# Mutations in a minibinder against a Nocardia DUF6301 family protein

Target, a DUF6301 family protein from Nocardia: MQADIEGAVRIARIARDFEWTWGQDDIERFRLAAGWTLLRRGDYGNTSLSTDLRVNLNQANAYSNRRYIRGSTGRNESLERLSINITDVARDADDALTAALSKSFDQLAEKLTREFGLPSHTESKPGAEIGWVEYDHVVNVMTGSTYLLLEVVNPRRWRERQEFDDED

Starting minibinder, 82 residues: MTFYDVSVQILNEKGHVLMPVYVRPDFESIEDAIKAGIDEAKDHVEPVAGDKPYTLVVTARSEEESKKVSVSSDGDIEELPL

Modelled complex:
């Protein structure tokens, strides 16, 4: 299992210093700032990018809210989330992989805490998570079963998600 | 047209989540939203699952209704309880 911790920190810095508008132009602007390549534009408003990270699935996925206005070509599109693979993606999970991901999470969390200060939230159960909520962006690291992701999230979308989950 | 929040989990044979996928446009029906989730997730299956069997667990939610389905790699679709 490979993890590109230095690459993840570099991307988090780019995201911190980026002038987010959360419009669709941010995808192109951000990929150019990061030196990434467009792979695919999906039919439902999502975009896949090739990253420079040294992992087996070196992709980032930009998820957009693509709402149609009056059922026409008029639409209100906003970028909601950029999810970046920062580790290899394994096809199965086991205890050794879980331990390796936990170690990589702790290393990244420590480095980002030094860079950004105290996190806004942490979760230490299986599926560890740590994040920094700023006025114009959220930086988040989350643990999946076979990977870690670095996410950059639209603060408006982040607040909507929290309200939705709290009703659960 | 209704706004749907669609999330998909790509699972391996053991039920581990290999990747989450999201879709958030307006659709005319919850069935269109489910189909969009399936279509979007299929673009990501090969890199994470390879040739191994997989399951898509698709959840579509609006303010008024929700629906959850599983889609097996052999094409079987089954409605799940929420």
């Amino acid at each position: 299992m490979q993890a590109d911790i230095e690459g993840a920190v570099r991307i988090a810095r780019i995201a911190r210093d980026f002038e987010w508008t959360w419009g669709q132009d941010d995808i192109e602007r951000f990929r150019l700032a990061a030196g990434w390549t467009l792979l695919r534009r999906g039919d439902y408003g999502n975009t896949s990018l090739s990253t420079d990270l040294r992992v087996n699935l070196n992709q980032a996925n930009a998820y957009s809210n693509r709402r149609y206005i009056r059922g026409s070509t008029g639409r209100n599109e906003s970028l909601e989330r950029l999810s970046i693979n920062i580790t290899d993606v394994a096809r199965d999970a086991d205890d050794a992989l879980t331990a390796a991901l936990s170690k990589s999470f702790d290393q990244l969390a420590e480095k980002l805490t030094r860079e950004f200060g105290l996190p806004s939230h942490t979760e230490s159960k299986p599926g560890a998570e740590i994040g920094w909520v700023e006025y114009d962006h959220v930086v988040n690291v989350m643990t999946g079963s076979t990977y870690l992701l670095l996410e950059v999230v639209n603060p408006r979308r982040w607040r909507e998600r929290q309200e939705f989950d709290d009703e659960d | 047209m209704t706004f749907y929040d669609v999330s998909v989990q790509i699972l391996n044979e053991k039920g581990h989540v290999l990747m989450p996928v999201y879709v958030r446009p307006d659709f005319e029906s919850i069935e269109d939203a489910i189909k969009a989730g399936i279509d979007e997730a299929k673009d990501h299956v090969e890199p994470v699952a390879g040739d191994k069997p997989y399951t898509l667990v698709v959840t579509a939610r609006s303010e008024e209704e929700s629906k959850k389905v599983s889609v097996s790699s052999d094409g079987d679709i089954e409605e799940l309880p929420l």

The site spanned target strands carrying N46, Y63 and R66, loops around Y44 and R91, and a helix bearing R157 and F164. Binder strand 2 paired with the backbone of target R66, helix 1 lay against target Y44, and a binder loop reached target R91 and D92.

All structures and outcomes were computed from models, not measured. Each step mutated the baseline, meaning the best design up to that point.

## Step 1: H44→N

Binder H44, in helix 1, grazed target R40, S48 and N61. Following H44→N, the target was predicted to be bound far worse than by the starting design. The asparagine made only glancing contacts, and hydrogen bonds to target Y44, N46 and R66 disappeared elsewhere, suggesting a wider disturbance of the interface.

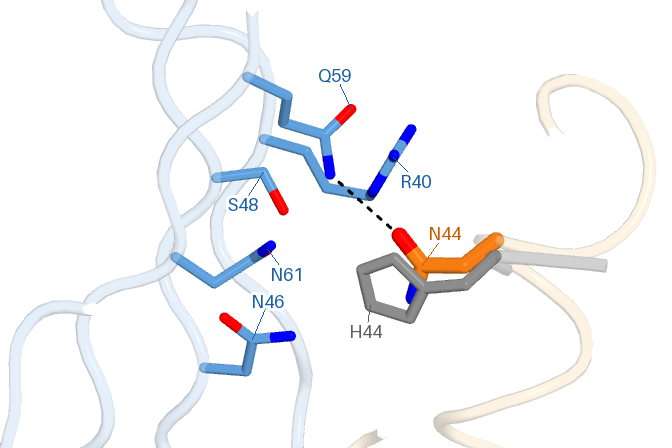
H44→N near target R40, S48 and N61, with the old side chain gray, the new one orange and target residues blue. Only one of the repeated predictions is pictured each time, with dashes for its possible hydrogen bonds; only those that persist from model to model count as bonds in the text.

## Step 2: N12→S

Binder loop residue N12 hydrogen-bonded to target D92 and the R91 backbone. For the N12→S variant, predicted affinity improved, and it became the baseline. Serine kept only the R91 bond, while binder H16 gained contacts with target D92, S145 and T146. The smaller side chain may have let the loop settle closer.

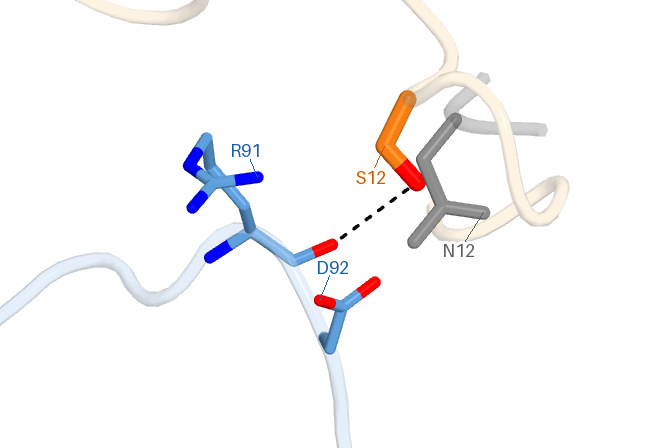
N12→S beside target R91 and D92.

## Step 3: P47→E

Binder P47, in helix 1, lightly touched target L57 and Q59. According to the model, P47→E left binding essentially unaffected, and it was not kept. Glutamate hydrogen-bonded to Q59, a gain perhaps offset by the lost bond between binder H16 and target S145.

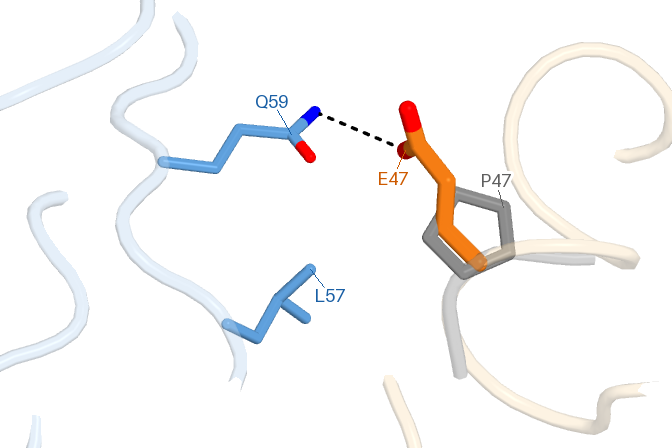
P47→E beside target L57 and Q59.

## Step 4: S7→I and R24→H

Binder S7, in strand 1, had no stable target contact. Binder R24, in strand 2, touched target N65, paired with the R66 backbone and formed a salt bridge with E80, close to the like-charged R157. Following both mutations, predicted binding was weaker, and the baseline stayed. Isoleucine met target F164, but histidine retained only the N65 contact. Losing the backbone pairing and salt bridge may have outweighed the new packing, although neither mutation was tested alone.

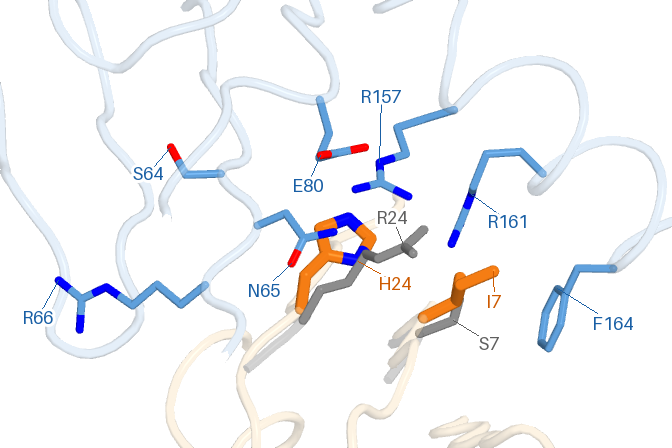
S7→I and R24→H with target N65, R66, E80, R157 and F164.

## Step 5: D5→E

Binder D5, in strand 1, made no persistent contact in this baseline. For the D5→E variant, computed affinity held steady, and the baseline was retained. The longer side chain formed a salt bridge with target R157 and touched F164, without evident benefit.

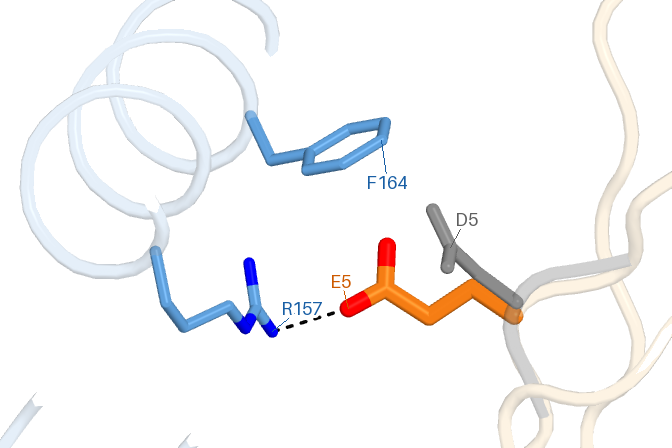
D5→E beside target R157 and F164.

## Step 6: P25→V and H44→N

Binder P25, in strand 2, skimmed target Y44, while binder H44 still grazed target R40, S48 and N61. According to the model, the pair increased binding, and both mutations entered the baseline.

Valine rested against target Y68, and asparagine hydrogen-bonded to target R40 and Q59. Binder D26 gained backbone pairing with target R66 and a salt bridge with R67, though binder R24 lost its bridge to target E80. Replacing proline, which restricts the backbone and lacks an amide hydrogen, may have helped the strand pair. Since H44→N alone had been strongly unfavorable in the starting design, its effect apparently depended on context.

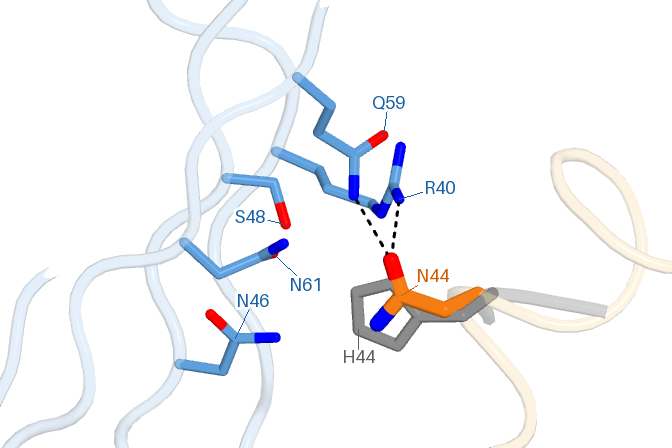
H44→N with target R40, Q59 and N61.

## Step 7: P47→E and K52→D

Binder P47 brushed target R40, L57 and Q59, and binder loop residue K52 lay against target R91. Following both mutations, the target was expected to be bound about as well as by the baseline, so neither was kept. Glutamate formed a salt bridge with R40 and aspartate with R91. Such pairs may barely repay the cost of shedding water.

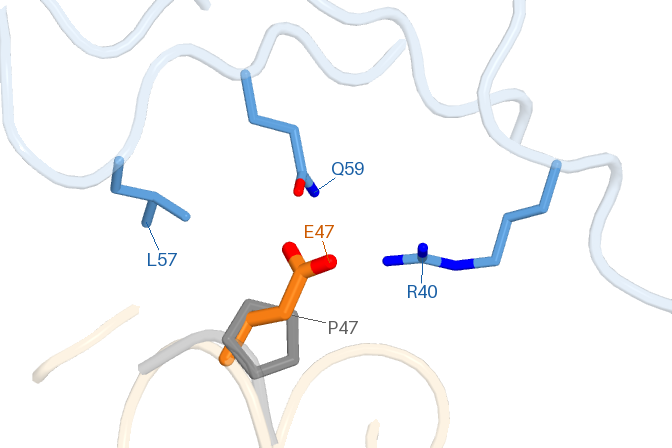
P47→E with target R40, L57 and Q59.

## Step 8: D43→N and K52→D

Binder D43, in helix 1, hydrogen-bonded through its backbone to target R40, and binder K52 touched target R91. For this variant, predicted affinity was little changed, and the baseline stood. Asparagine only skimmed target R40 and G42, while aspartate again paired with R91 for no net gain.

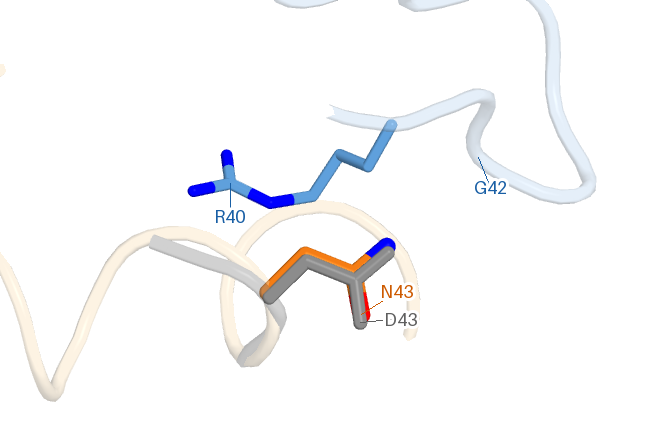
D43→N near target R40 and G42.

## Step 9: S66→Q and L82→M

Neither binder S66, in strand 4, nor the terminal L82 engaged the target consistently. In the model, the mutations left binding about the same and were not adopted. The new side chains also found no lasting partners, which probably explained the result.

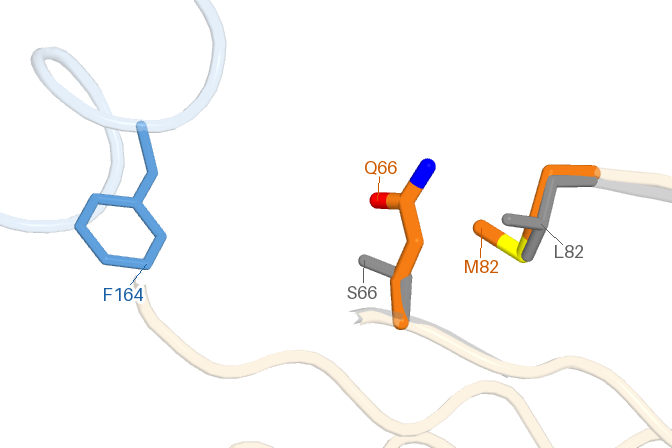
S66→Q and L82→M, shown with target F164.

## Step 10: E40→N and N44→S

Binder E40, in helix 1, nestled against the target and hydrogen-bonded to its backbone at D43, Y44, G45 and N46. Binder N44 bonded to target R40 and Q59. Following both mutations, predicted binding fell far below the baseline. All those bonds vanished, with the new asparagine touching only target Y44 and the serine disengaged. The shorter side chains probably could not reach their partners, and a neutral amide may suit a run of backbone NH groups less well than a carboxylate. The two effects were not separated.

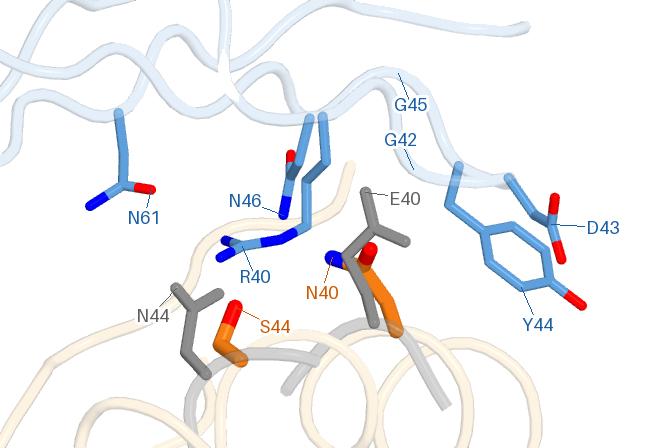
E40→N and N44→S with target R40, N61 and the G42–N46 segment.

## Step 11: K14→F and L18→R

Binder loop residue K14 formed a salt bridge with target D92, and binder L18, in strand 2, sat against target V89 and R91. For this variant, predicted affinity declined sharply, and it was discarded. The binder could not be placed reliably, so its contacts were unknown. Putting a positive charge into a nonpolar contact beside R91 was one possible cause.

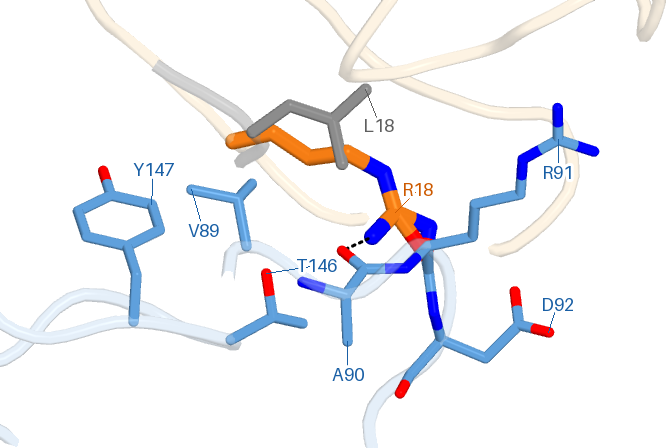
L18→R with target V89, R91, T146 and Y147.

## Step 12: K14→G and H16→E

Binder K14 paired with target D92, while its loop neighbor H16 touched target D92, A93 and T146 and bonded to the A93 backbone. According to the model, the mutations had little effect on binding, and the baseline remained. Glycine gave up the salt bridge, and glutamate lay against target R91, D92, S145 and T146. The bridge therefore appeared dispensable, at least in this combination.

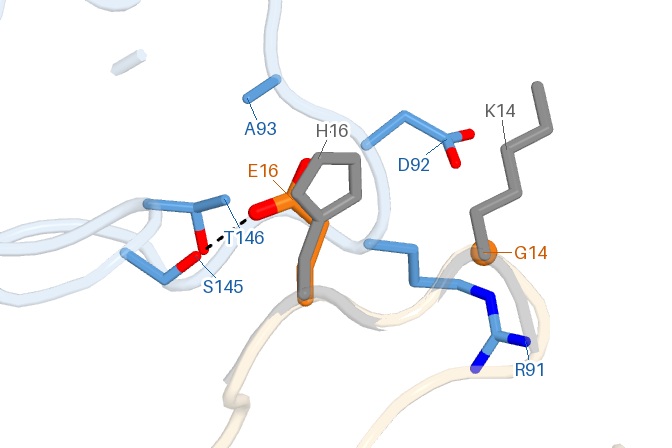
K14→G and H16→E with target R91, D92, A93, S145 and T146.

## Step 13: L18→N and K52→R

Binder L18 contacted target V89 and R91, and binder K52 also touched R91. Following both mutations, the target was predicted to be bound far more weakly, and neither was kept. Asparagine traded the packing for a hydrogen bond to target T146. Arginine bridged to target D92 but sat near the positive R91. Lost nonpolar contact, charge repulsion or both could have been responsible.

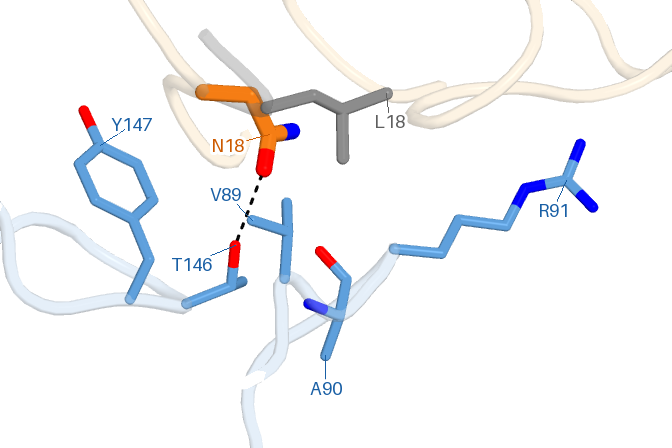
L18→N with target V89, R91 and T146.

## Step 14: V17→P

The backbone of binder loop residue V17 hydrogen-bonded to target S145. For the V17→P variant, modelled affinity held steady, and valine stayed. Proline leaned on S145 without the bond, while binder R24 regained its salt bridge with target E80, possibly compensating.

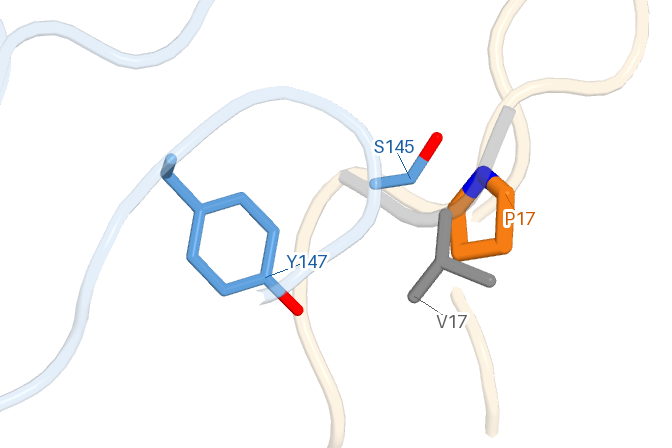
V17→P beside target S145 and Y147.

## Step 15: V23→Y and F27→V

Binder V23 and F27, in strand 2, both pressed against target Y44, and F27 also met target Y68. According to the model, the pair greatly decreased binding, and it was rejected. Tyrosine only grazed target Y44 and N46, and valine lost steady contact. Packing around Y44 likely depended on side-chain size, although either mutation could have dominated.

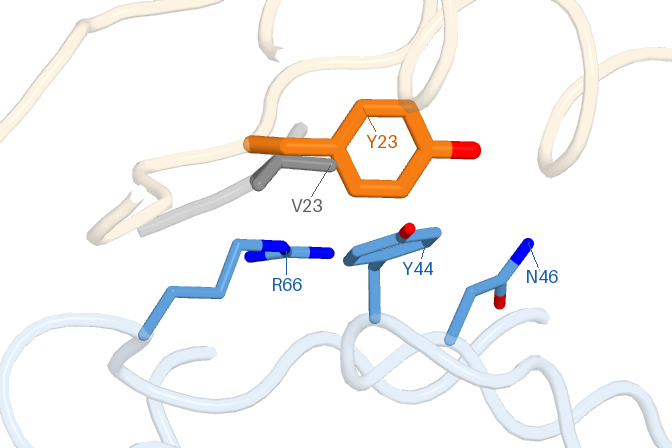
V23→Y with target Y44, N46 and R66.

## Step 16: H16→D

Binder H16 touched target D92, A93 and T146. Following H16→D, predicted binding roughly matched the baseline, which was kept. Aspartate preserved the hydrogen bond to the A93 backbone but sat near the negative D92, and binder K14 lost its salt bridge. The loop seemed tolerant of altered charge.

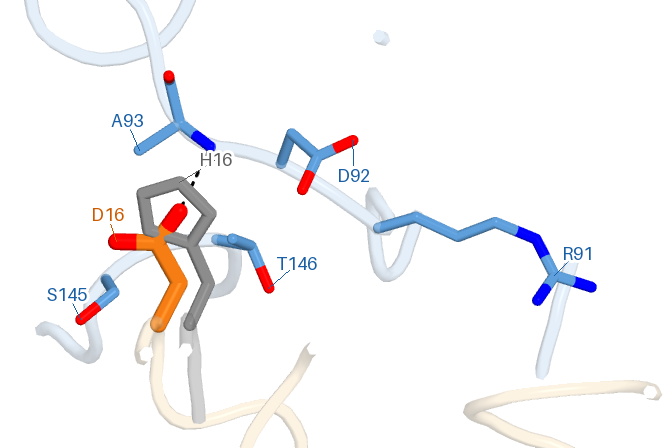
H16→D with target D92, A93 and T146.

## Step 17: L18→S and D26→S

Binder L18 lay against target V89 and R91. Binder D26, also in strand 2, paired with the target R66 backbone and formed a salt bridge with R67. For this variant, computed affinity dropped steeply, and it was set aside. No dependable bound structure emerged, so contacts could not explain the loss, though serine offers neither leucine's nonpolar bulk nor aspartate's charge.

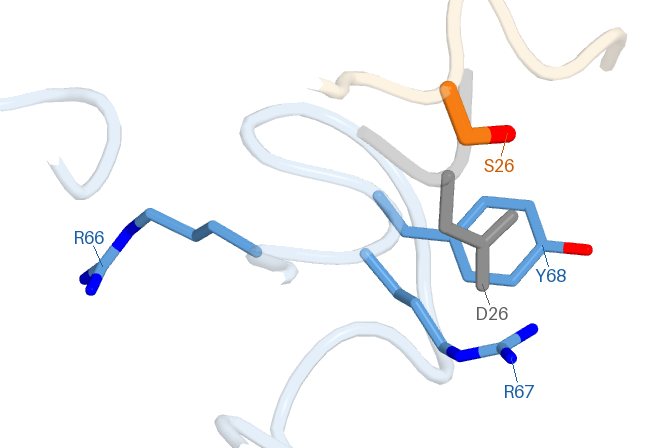
D26→S with target R66, R67 and Y68.

## The design with N12→S, P25→V and H44→N

The best design came from step 6 and was predicted to bind far better than the start, with a confidently modelled interface.

Final sequence: MTFYDVSVQILSEKGHVLMPVYVRVDFESIEDAIKAGIDEAKDNVEPVAGDKPYTLVVTARSEEESKKVSVSSDGDIEELPL

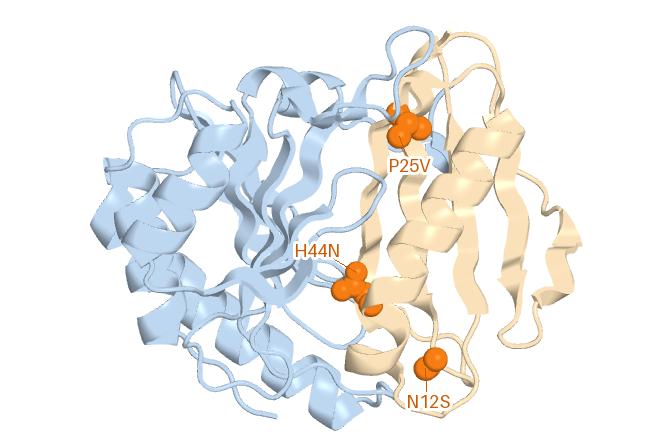
The final complex, with the target pale blue, the binder pale orange and the side chains from N12→S, P25→V and H44→N as orange spheres.

## What the target wants from a binder

The predictions favored a binder strand pairing with the target R66 backbone through R24 and D26, with the acidic D26 facing target R67. Nonpolar side chains flanked it: binder L18 against target V89 and R91, and binder V23 and F27 around target Y44. In binder helix 1, they favored glutamate at 40 to engage the target's loop backbone. Valine at binder 25 and asparagine at 44 were favored together, as was a small polar serine at 12.

The predictions argued against polar or charged replacements for binder L18, resizing V23 and F27, shortening E40 and N44, and histidine at 24, although each warning came from paired mutations. H44→N alone was also disfavored in the starting design. Binder loop positions 14, 16 and 17 tolerated some substitution, and extra salt bridges from positions 5, 47 and 52 brought no predicted gain.